The target is a RimI-like enzyme from Deinococcus, annotated as a ribosomal protein S18 acetylase, and the sequence used here may be just one domain of it. The site is a strongly acidic patch made of a helical stretch and neighbouring loops, and the binder is a helical miniprotein of 71 residues. Every structure and outcome that follows is computed, and none is measured.

Target sequence: MLSIDQVSTLQQRETVIDLFREFLIWNKDELLRNYGIEWDYQETLEHDRATLDQFMPPSGRLLLATVDGVPVGTLSMRVHTDGAAELKRMYVRPSQRNAGIGVALVTRIIEEARHNGHRLLRLDSAGYMPAAHRLYRRLGFQDTEPYPESEIAEEEELLKYWVFMALPLD

Starting binder: VKNLERQLRKVPRYGSFDKFLEALEAYNKETLPPEEAARIVAGIAELREIVARYGPALTEEEFKREVRRIL

This is the structural model for those sequences.
């Protein structure tokens, strides 16, 4: 049984940090394989750990997906100073891909963003994530220019390989 | 401290000097030999005292200057 919950306990926080580590290590490997870029995932992991509160209520969300109590994926939302929301750290463990968990996570973030009254939901995504891009497009996200609040916006070496998208939220 | 200038450029992304120091400490403990990490940890403790003493009056430029001096 799939459950999607807002992280609230210390144990859940550590679980999500483990999922972030898996996601970032995978990105490190994909950046090297696809673009020949050596990227220090540990720096980003420690930034995420130190700033995890950006994904906490009332404004943020840090979602944990479990199947029969076993962690399988995560998705986060933060809010920028201009009031737009941004989804980040979309990850589903390999054994659970193509089971609709990604769609469920993104759908839940869209609902949370609307509930909070946000008018726009943005994302950035690496070029090596075509399945995620198809998922976002099916849910109504459209390609945009880079936005300055993106983690990638000032990373010139990465920027040319990145896709930026947004979903208007009425 | 590995790539200190690159890390200093990212200080604003942490939202506070304390969060930056927390992340910097964890990073160096994970990536450096124990003897080198211990020196960095000691320097970060001194930086935490500076942040506590000056609080909101400490500017980003002043903070970065202290980081360079101590580490």
């Amino acid at each position: 049984m799939l459950s999607i919950d807002q992280v609230s306990t210390l144990q859940q926080r550590e679980t999500v940090i483990d999922l972030f580590r898996e996601f970032l290590i995978w990105n490190k490997d994909e950046l090297l394989r696809n673009y020949g870029i050596e990227w220090d995932y540990q720096e980003t992991l420690e930034h995420d750990r130190a700033t995890l509160d950006q994904f906490m209520p009332p404004s943020g969300r840090l979602l944990l997906a479990t199947v029969d109590g076993v962690p399988v994926g995560t998705l986060s939302m933060r809010v920028h100073t201009d009031g737009a929301a941004e989804l980040k750290r979309m990850y589903v463990r390999p054994s659970q891909r193509n089971a609709g968990i990604g769609v469920a996570l993104v759908t839940r973030i869209i609902e949370e963003a609307r509930h909070n009254g946000h008018r726009l939901l943005r994302l950035d995504s690496a070029g090596y994530m075509p399945a995620a891009h198809r998922l976002y497009r099916r849910l109504g996200f459209q390609d945009t220019e880079p936005y300055p609040e993106s983690e990638i916006a000032e990373e010139e070496e990465l920027l040319k390989y990145w896709v930026f998208m947004a979903l208007p939220l009425d | 401290v590995k790539n200190l200038e690159r890390q200093l450029r990212k200080v604003p992304r942490y939202g506070s000097f304390d969060k930056f120091l927390e992340a910097l400490e964890a990073y160096n403990k994970e990536t450096l030999p124990p003897e080198e990490a211990a020196r960095i940890v000691a320097g970060i403790a001194e930086l935490r005292e500076i942040v506590a003493r000056y609080g909101p009056a400490l500017t980003e430029e002043e903070f970065k200057r202290e980081v360079r001096r101590i580490l």

The starting model meets the target with its first two helices. From helix 1, R6 forms a salt bridge with the target's E43, K10 pairs with E43 and E155, R13 makes a backbone hydrogen bond to H47, and Y14 rests against that histidine. From helix 2, K19 pairs with the target's D53, E22 lies against A50, and A23 and A26 sit on E46. Binder Y27 hydrogen-bonds to D40 while covering D40, Q42 and E43, and binder E30 leans on Q42. Each step edits the best design so far, the incumbent, and is judged against it.

The first step is L32→S, and under it predicted affinity for the target goes down. L32 sits in a binder loop with no lasting hold on the target, yet the serine variant cannot be placed with confidence. The contacts do not explain this, though a small polar side chain might support the loop less well than leucine. The starting design remains the incumbent.

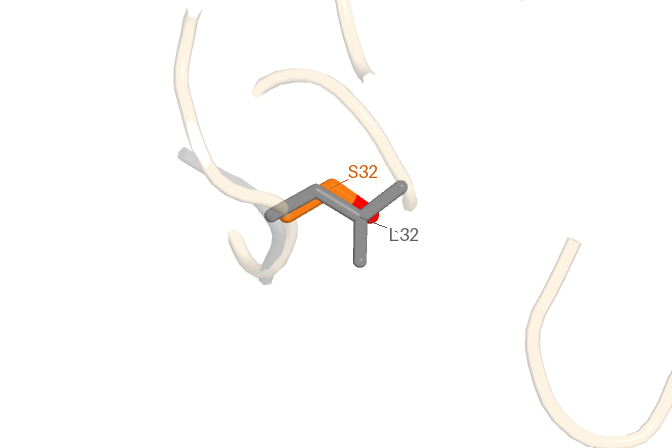
L32→S, with no target residue near enough to draw; in all close-ups the old side chain is gray, the new one orange and target residues blue. Throughout, dashed lines are the polar contacts of just the one model drawn; only those that persist from model to model count as bonds in the text.

According to the prediction, K10→R with Y14→Q makes the binder much worse at holding the target. K10 was bridging the target's E43 and E155, and Y14 lay against H47; the variant has no reliable binding arrangement. Arginine keeps the charge, whereas glutamine gives up the aromatic ring, so I suspect position 14 more, but the pair cannot be separated. Both are dropped.

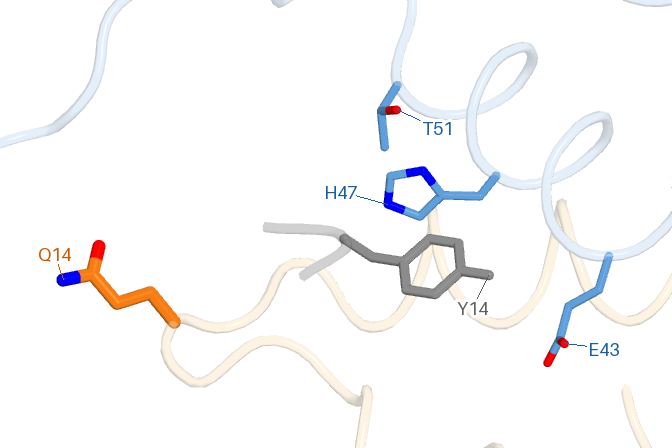
Y14→Q, overlaid on the earlier design's pose, with target E43, H47 and T51.

For the variant with Q7→N and R13→K, predicted affinity declines sharply. In helix 1, Q7 only grazed the target's E43, while R13 made the backbone hydrogen bond to H47. Both replacements are conservative but shorter, and asparagine is less at home in a helix than glutamine. Either might unsettle this edge of the interface, but the placement is too uncertain to tell. Neither is kept.

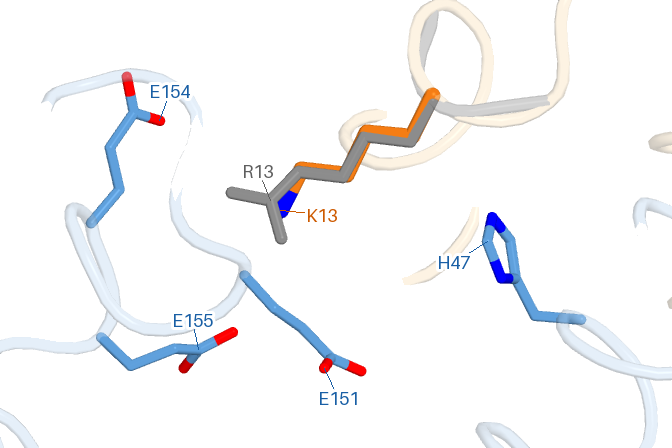
R13→K, overlaid on the earlier design's pose, with target H47, E151, E154 and E155.

Under Y14→F with A23→L, computed affinity falls steeply. Phenylalanine keeps the ring that lay against the target's H47 and loses only the hydroxyl. Leucine puts a branched hydrophobic group where a lone methyl sat against E46. Crowding there is a plausible reason why the model no longer settles on a placement, although the hydroxyl may matter too. The incumbent stands.

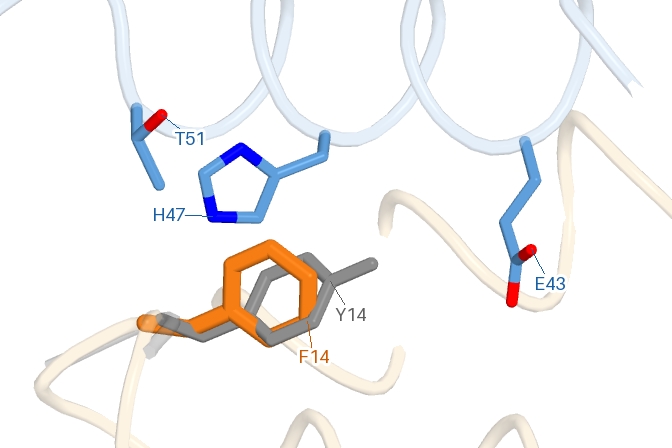
Y14→F, overlaid on the earlier design's pose, with target E43, H47 and T51.

The prediction is that Y14→F, this time with K19→S, leaves the binder far worse at holding the target. Besides altering the ring beside the target's H47, the pair removes the charge that met D53, and serine is too short to stand in for lysine. The complex is again ill defined, and the pair is discarded. Y14→F has now accompanied two large losses, which casts suspicion on it without isolating it.

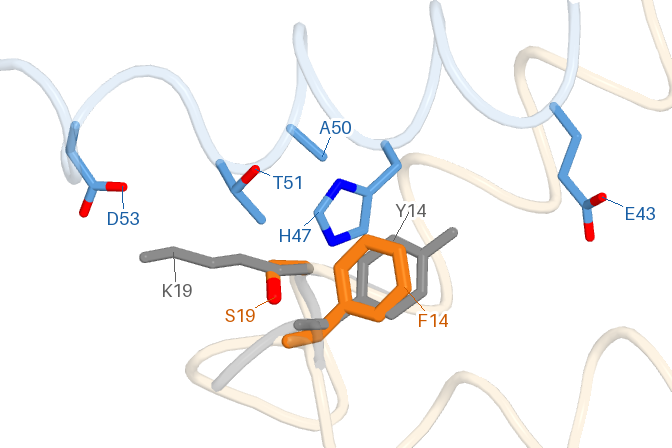
Y14→F and K19→S, overlaid on the earlier design's pose, with target E43, H47, A50, T51 and D53.

For the E62→D variant, predicted affinity improves. Position 62 is in helix 4, and neither acid makes a sustained contact with the target. The gains appear elsewhere: binder Q7 now lies properly against E43, and T31 against Q42. Shortening the side chain may subtly change how the helices sit, but the contacts do not show how. This variant becomes the incumbent.

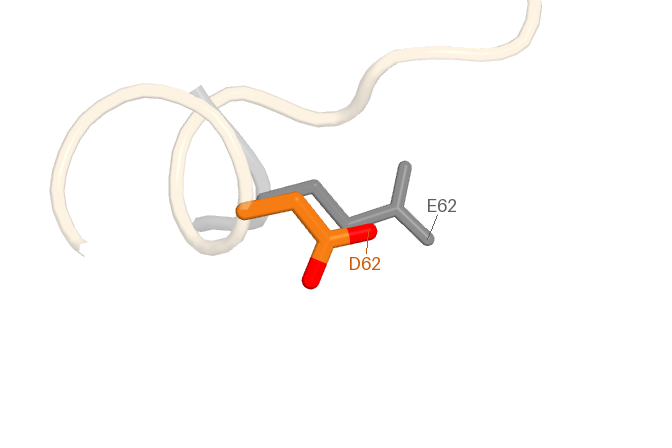
E62→D, with no target residue near enough to draw.

Under K19→E with E30→D, expected affinity drops a long way. The first edit turns the partner of the target's D53 into a like charge, and the second shortens the side chain that leaned on Q42. No trustworthy placement emerges. Repulsion from D53 is the natural reading, though lost reach at position 30 could contribute. Both edits are set aside.

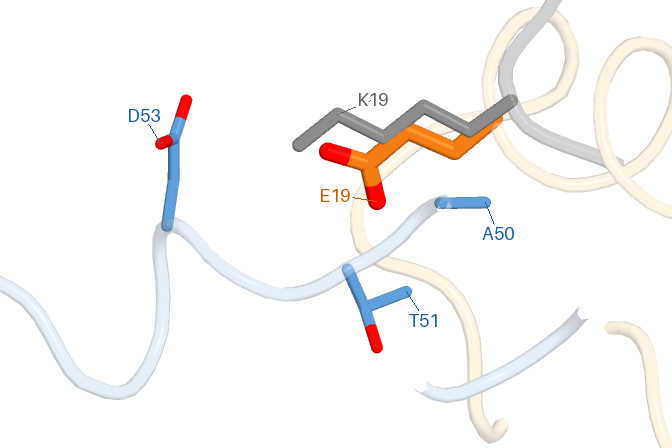
K19→E with target A50, T51 and D53.

According to the prediction, E30→R alone makes the binder much worse at holding the target. One might expect arginine to suit so acidic a surface, but E30 was resting on the neutral Q42, and without it the binder's position becomes uncertain. Perhaps glutamate's size fits that spot, or its charge helps to steady the binder's own helix. The incumbent keeps E30.

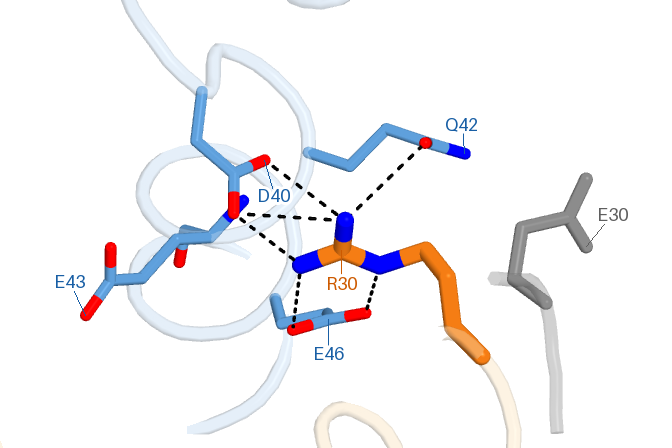
E30→R with target D40, Q42, E43 and E46.

For the K19→F variant, modelled affinity declines heavily. Phenylalanine cannot replace the salt bridge to the target's D53, and no dependable arrangement is found. This single edit shows that position 19 matters in its own right. Together with the serine and glutamate variants, it suggests that a long, positively charged side chain is what belongs there. K19 stays.

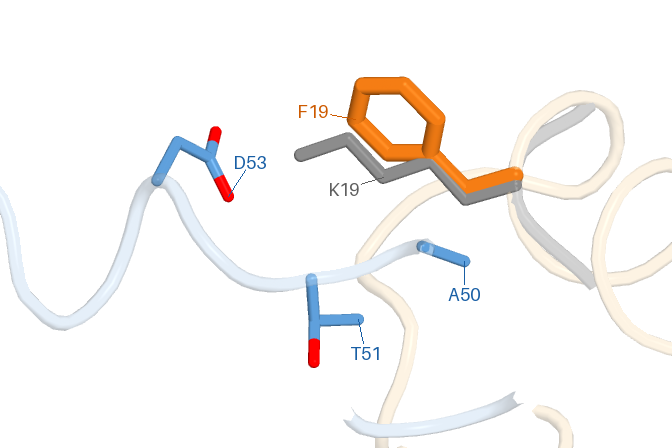
K19→F, overlaid on the earlier design's pose, with target A50, T51 and D53.

Under A23→R, predicted affinity goes down sharply. A23 sits against the target's E46, so arginine offers a complementary charge, yet the model cannot seat the variant convincingly. I infer that helix 2 comes too close to the target here to admit a long side chain, which would also fit the earlier leucine variant. Alanine is retained.

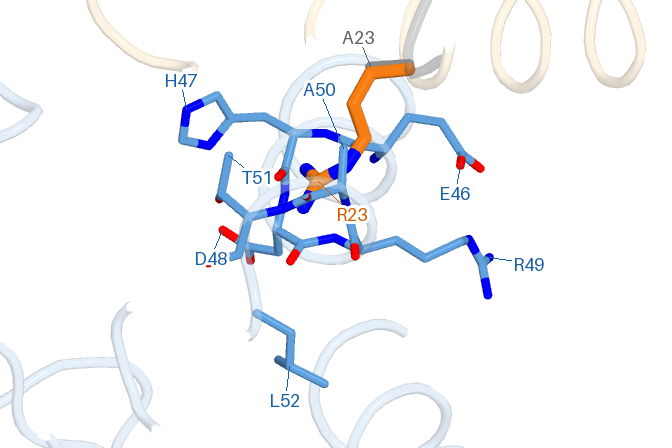
A23→R, overlaid on the earlier design's pose, with target E46, H47, R49, A50 and T51 among the residues drawn.

By the prediction, Q7→A with R13→K makes the binder worse at holding the target. In the incumbent, R13 has a salt bridge to the target's E154 as well as its backbone hydrogen bond to H47, and lysine preserves both. Alanine, however, only brushes E43 where glutamine lay against it, and binder K10 picks up contact with that glutamate. The thinner contact at position 7 is the more visible cause, though lysine may also be a poorer partner than arginine. Neither edit survives.

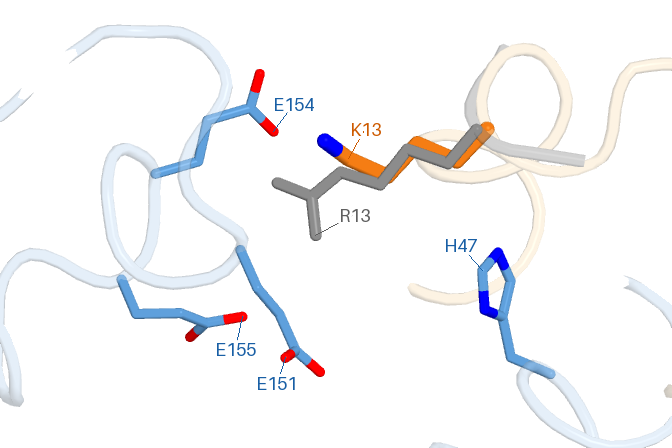
R13→K with target H47, E151, E154 and E155.

For the variant with Q7→N and E22→R, computed affinity declines greatly. Asparagine shortens the side chain lying on the target's E43, while arginine brings extra bulk and the opposite charge to the contact with A50. The resulting complex is too uncertain to read. Every shortening of position 7 has come with a loss, but always alongside another edit. The incumbent is unchanged.

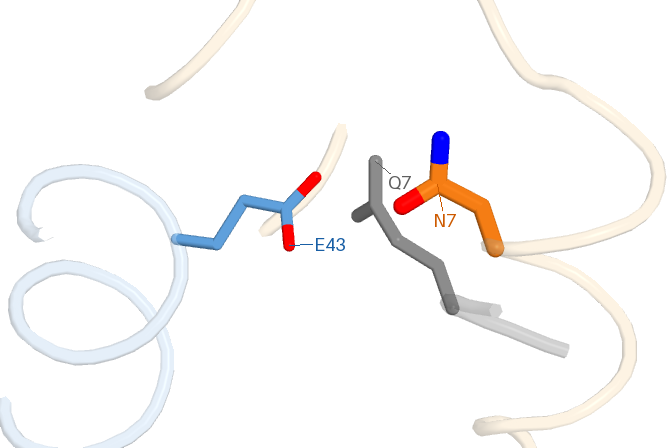
Q7→N with target E43.

Under Y54→R with I70→V, predicted affinity goes up. These positions are in helices 3 and 4, and neither engages the target consistently before or after, so the contacts offer no explanation. Added positive charge could help at long range against an acidic surface, or the binder's own packing could shift. Both edits enter the incumbent, with the credit undivided.

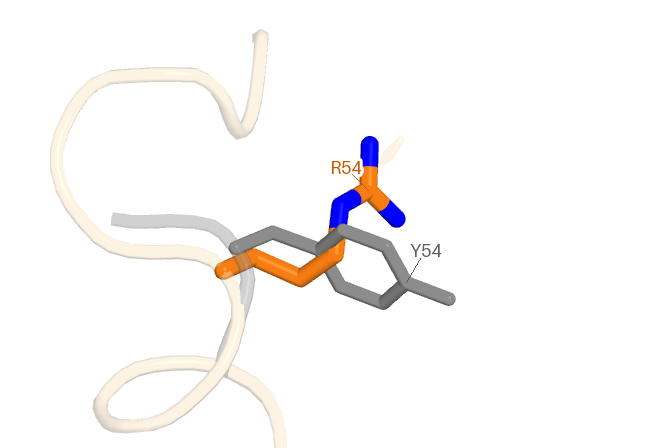
Y54→R, with no target residue near enough to draw.

According to the prediction, Q7→R with L32→S makes the binder better at holding the target. In the current incumbent Q7 once more only skims the target's E43. Arginine lies along E43 and forms salt bridges with it and D40, a natural use of a long side chain with a broad, positively charged tip. S32 stays clear of the target, as leucine did. Since L32→S alone was unfavourable in the starting design, arginine is the likelier source of the gain, although the background has changed and Q7→R is not tested alone. Both are carried forward.

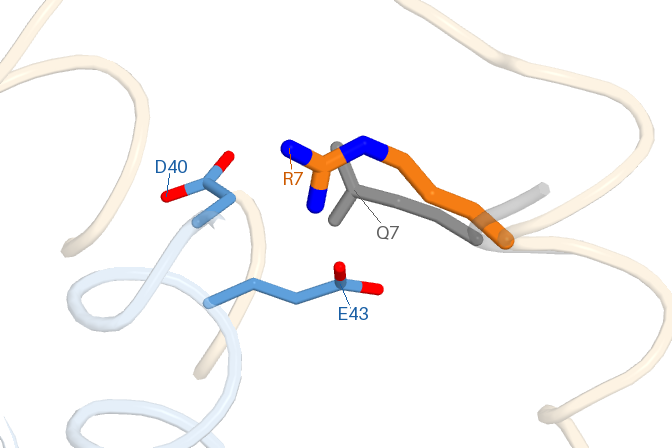
Q7→R with target D40 and E43.

For the variant with R6→K and A26→R, predicted affinity holds roughly steady. Position 6 trades its salt bridge to the target's E43 for one to E155. R26 keeps the contact with E46 and extends to the target's R49, which also brings like charges together. Gains and costs may cancel, or all may be small. Position 26 appears to have room for a large side chain, but with no clear advantage the incumbent stays.

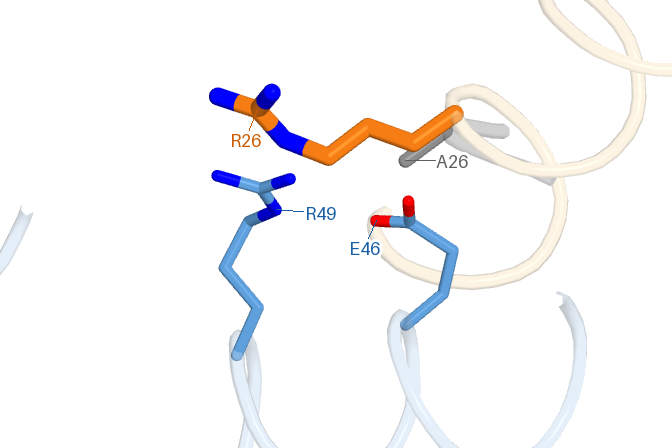
A26→R with target E46 and R49.

Under A23→P with E30→A, expected affinity plunges. Proline lacks the backbone NH that a helix needs, and it lands just where helix 2 meets the target's E46. Alanine at position 30 removes most of the side chain that reached Q42. Either could account for the absence of a credible placement, and both are rejected.

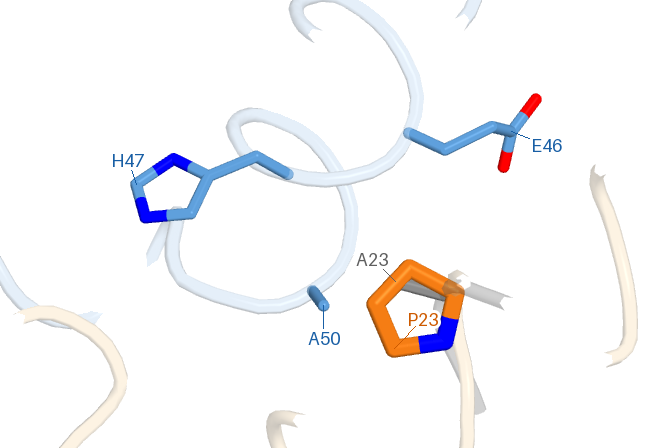
A23→P with target E46, H47 and A50.

According to the prediction, A23→F with Y27→R makes the binder far worse at holding the target. Locally the model looks attractive. F23 spreads from the target's E46 onto E43 and H47, while R27 replaces tyrosine's hydrogen bond to D40 with salt bridges to D40 and E43 and lies against Q42, E43 and E46. Binder Y14 also gains a hydrogen bond to H47 and contact with A50.

Helix 1 pays for it, though: R7 loses D40, K10 loses E155, and R6 switches from E43 to E155. The bulky ring may shift the binder, and R27 may compete for acids that already had partners. New contacts evidently need not add up to a better interface, and the pair is dropped.

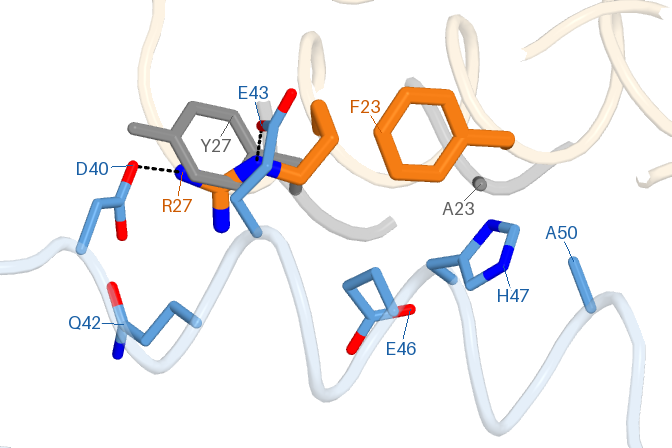
Y27→R and A23→F with target D40, Q42, E43, E46, H47 and A50.

For the variant with A23→G and E30→H, modelled affinity declines steeply. Glycine makes only glancing contact with the target's E46 and A50, while histidine still rests on Q42. Binder Y14 gains contact with A50 and K19 hydrogen-bonds to its backbone, but R7 loses its salt bridge to D40. Removing the methyl may loosen both the fit and the helix, though histidine could share the blame. The incumbent stands.

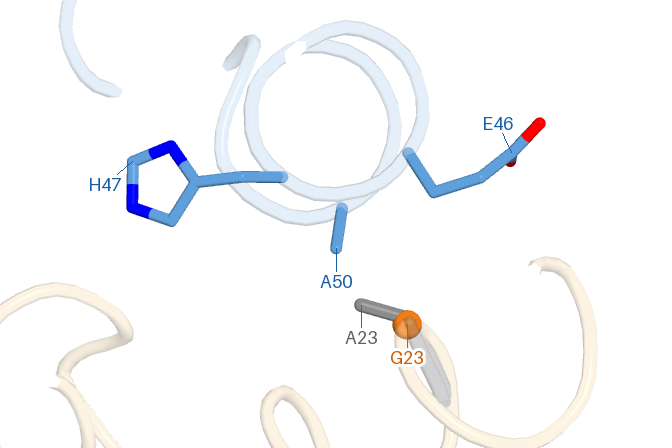
A23→G with target E46, H47 and A50.

The best design overall therefore carries Q7→R, L32→S, Y54→R, E62→D and I70→V. It is predicted to bind far better than the start, with a confidently modelled interface, even though R7 is the only new residue in steady contact with the target.

Final binder: VKNLERRLRKVPRYGSFDKFLEALEAYNKETSPPEEAARIVAGIAELREIVARRGPALTEEDFKREVRRVL

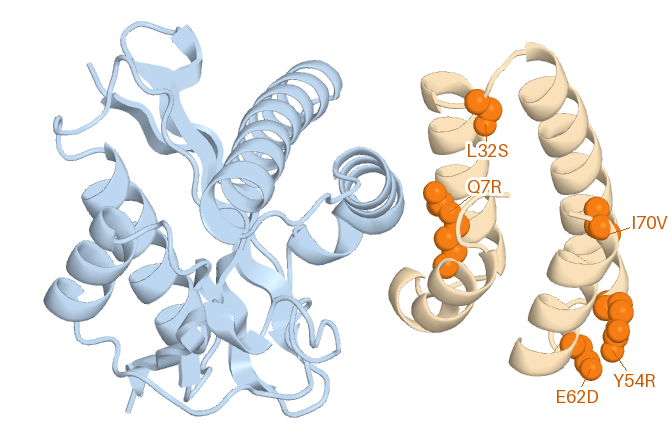
The final complex, with the target pale blue, the binder pale orange and the side chains that differ from the start as orange spheres.

What the predictions favor against this target is long basic side chains placed where they can reach its acids. On helix 1, that means R6 at E43, R7 at D40 and E43, K10 at E155, and R13 at E154 and the H47 contact. On helix 2, K19 at D53 has the most direct support. Among these charges, the favored design keeps tyrosines at 14 and 27, lying on H47 and on the D40, Q42 and E43 patch, although neither is tested alone.

The rest of helix 2 seems to depend on fit. Alanine is preferred at 23 against E46, since every variant with something larger, smaller or helix-breaking there fares much worse, while 26 looks more forgiving. E22 lies on A50, and E30 and T31 on Q42. The predictions argue against removing the charge at 19, shortening 7, or adding arginine merely because the target is acidic, as positions 23 and 30 show. They also reward some edits in helices 3 and 4, away from the interface, for reasons the contacts do not reveal.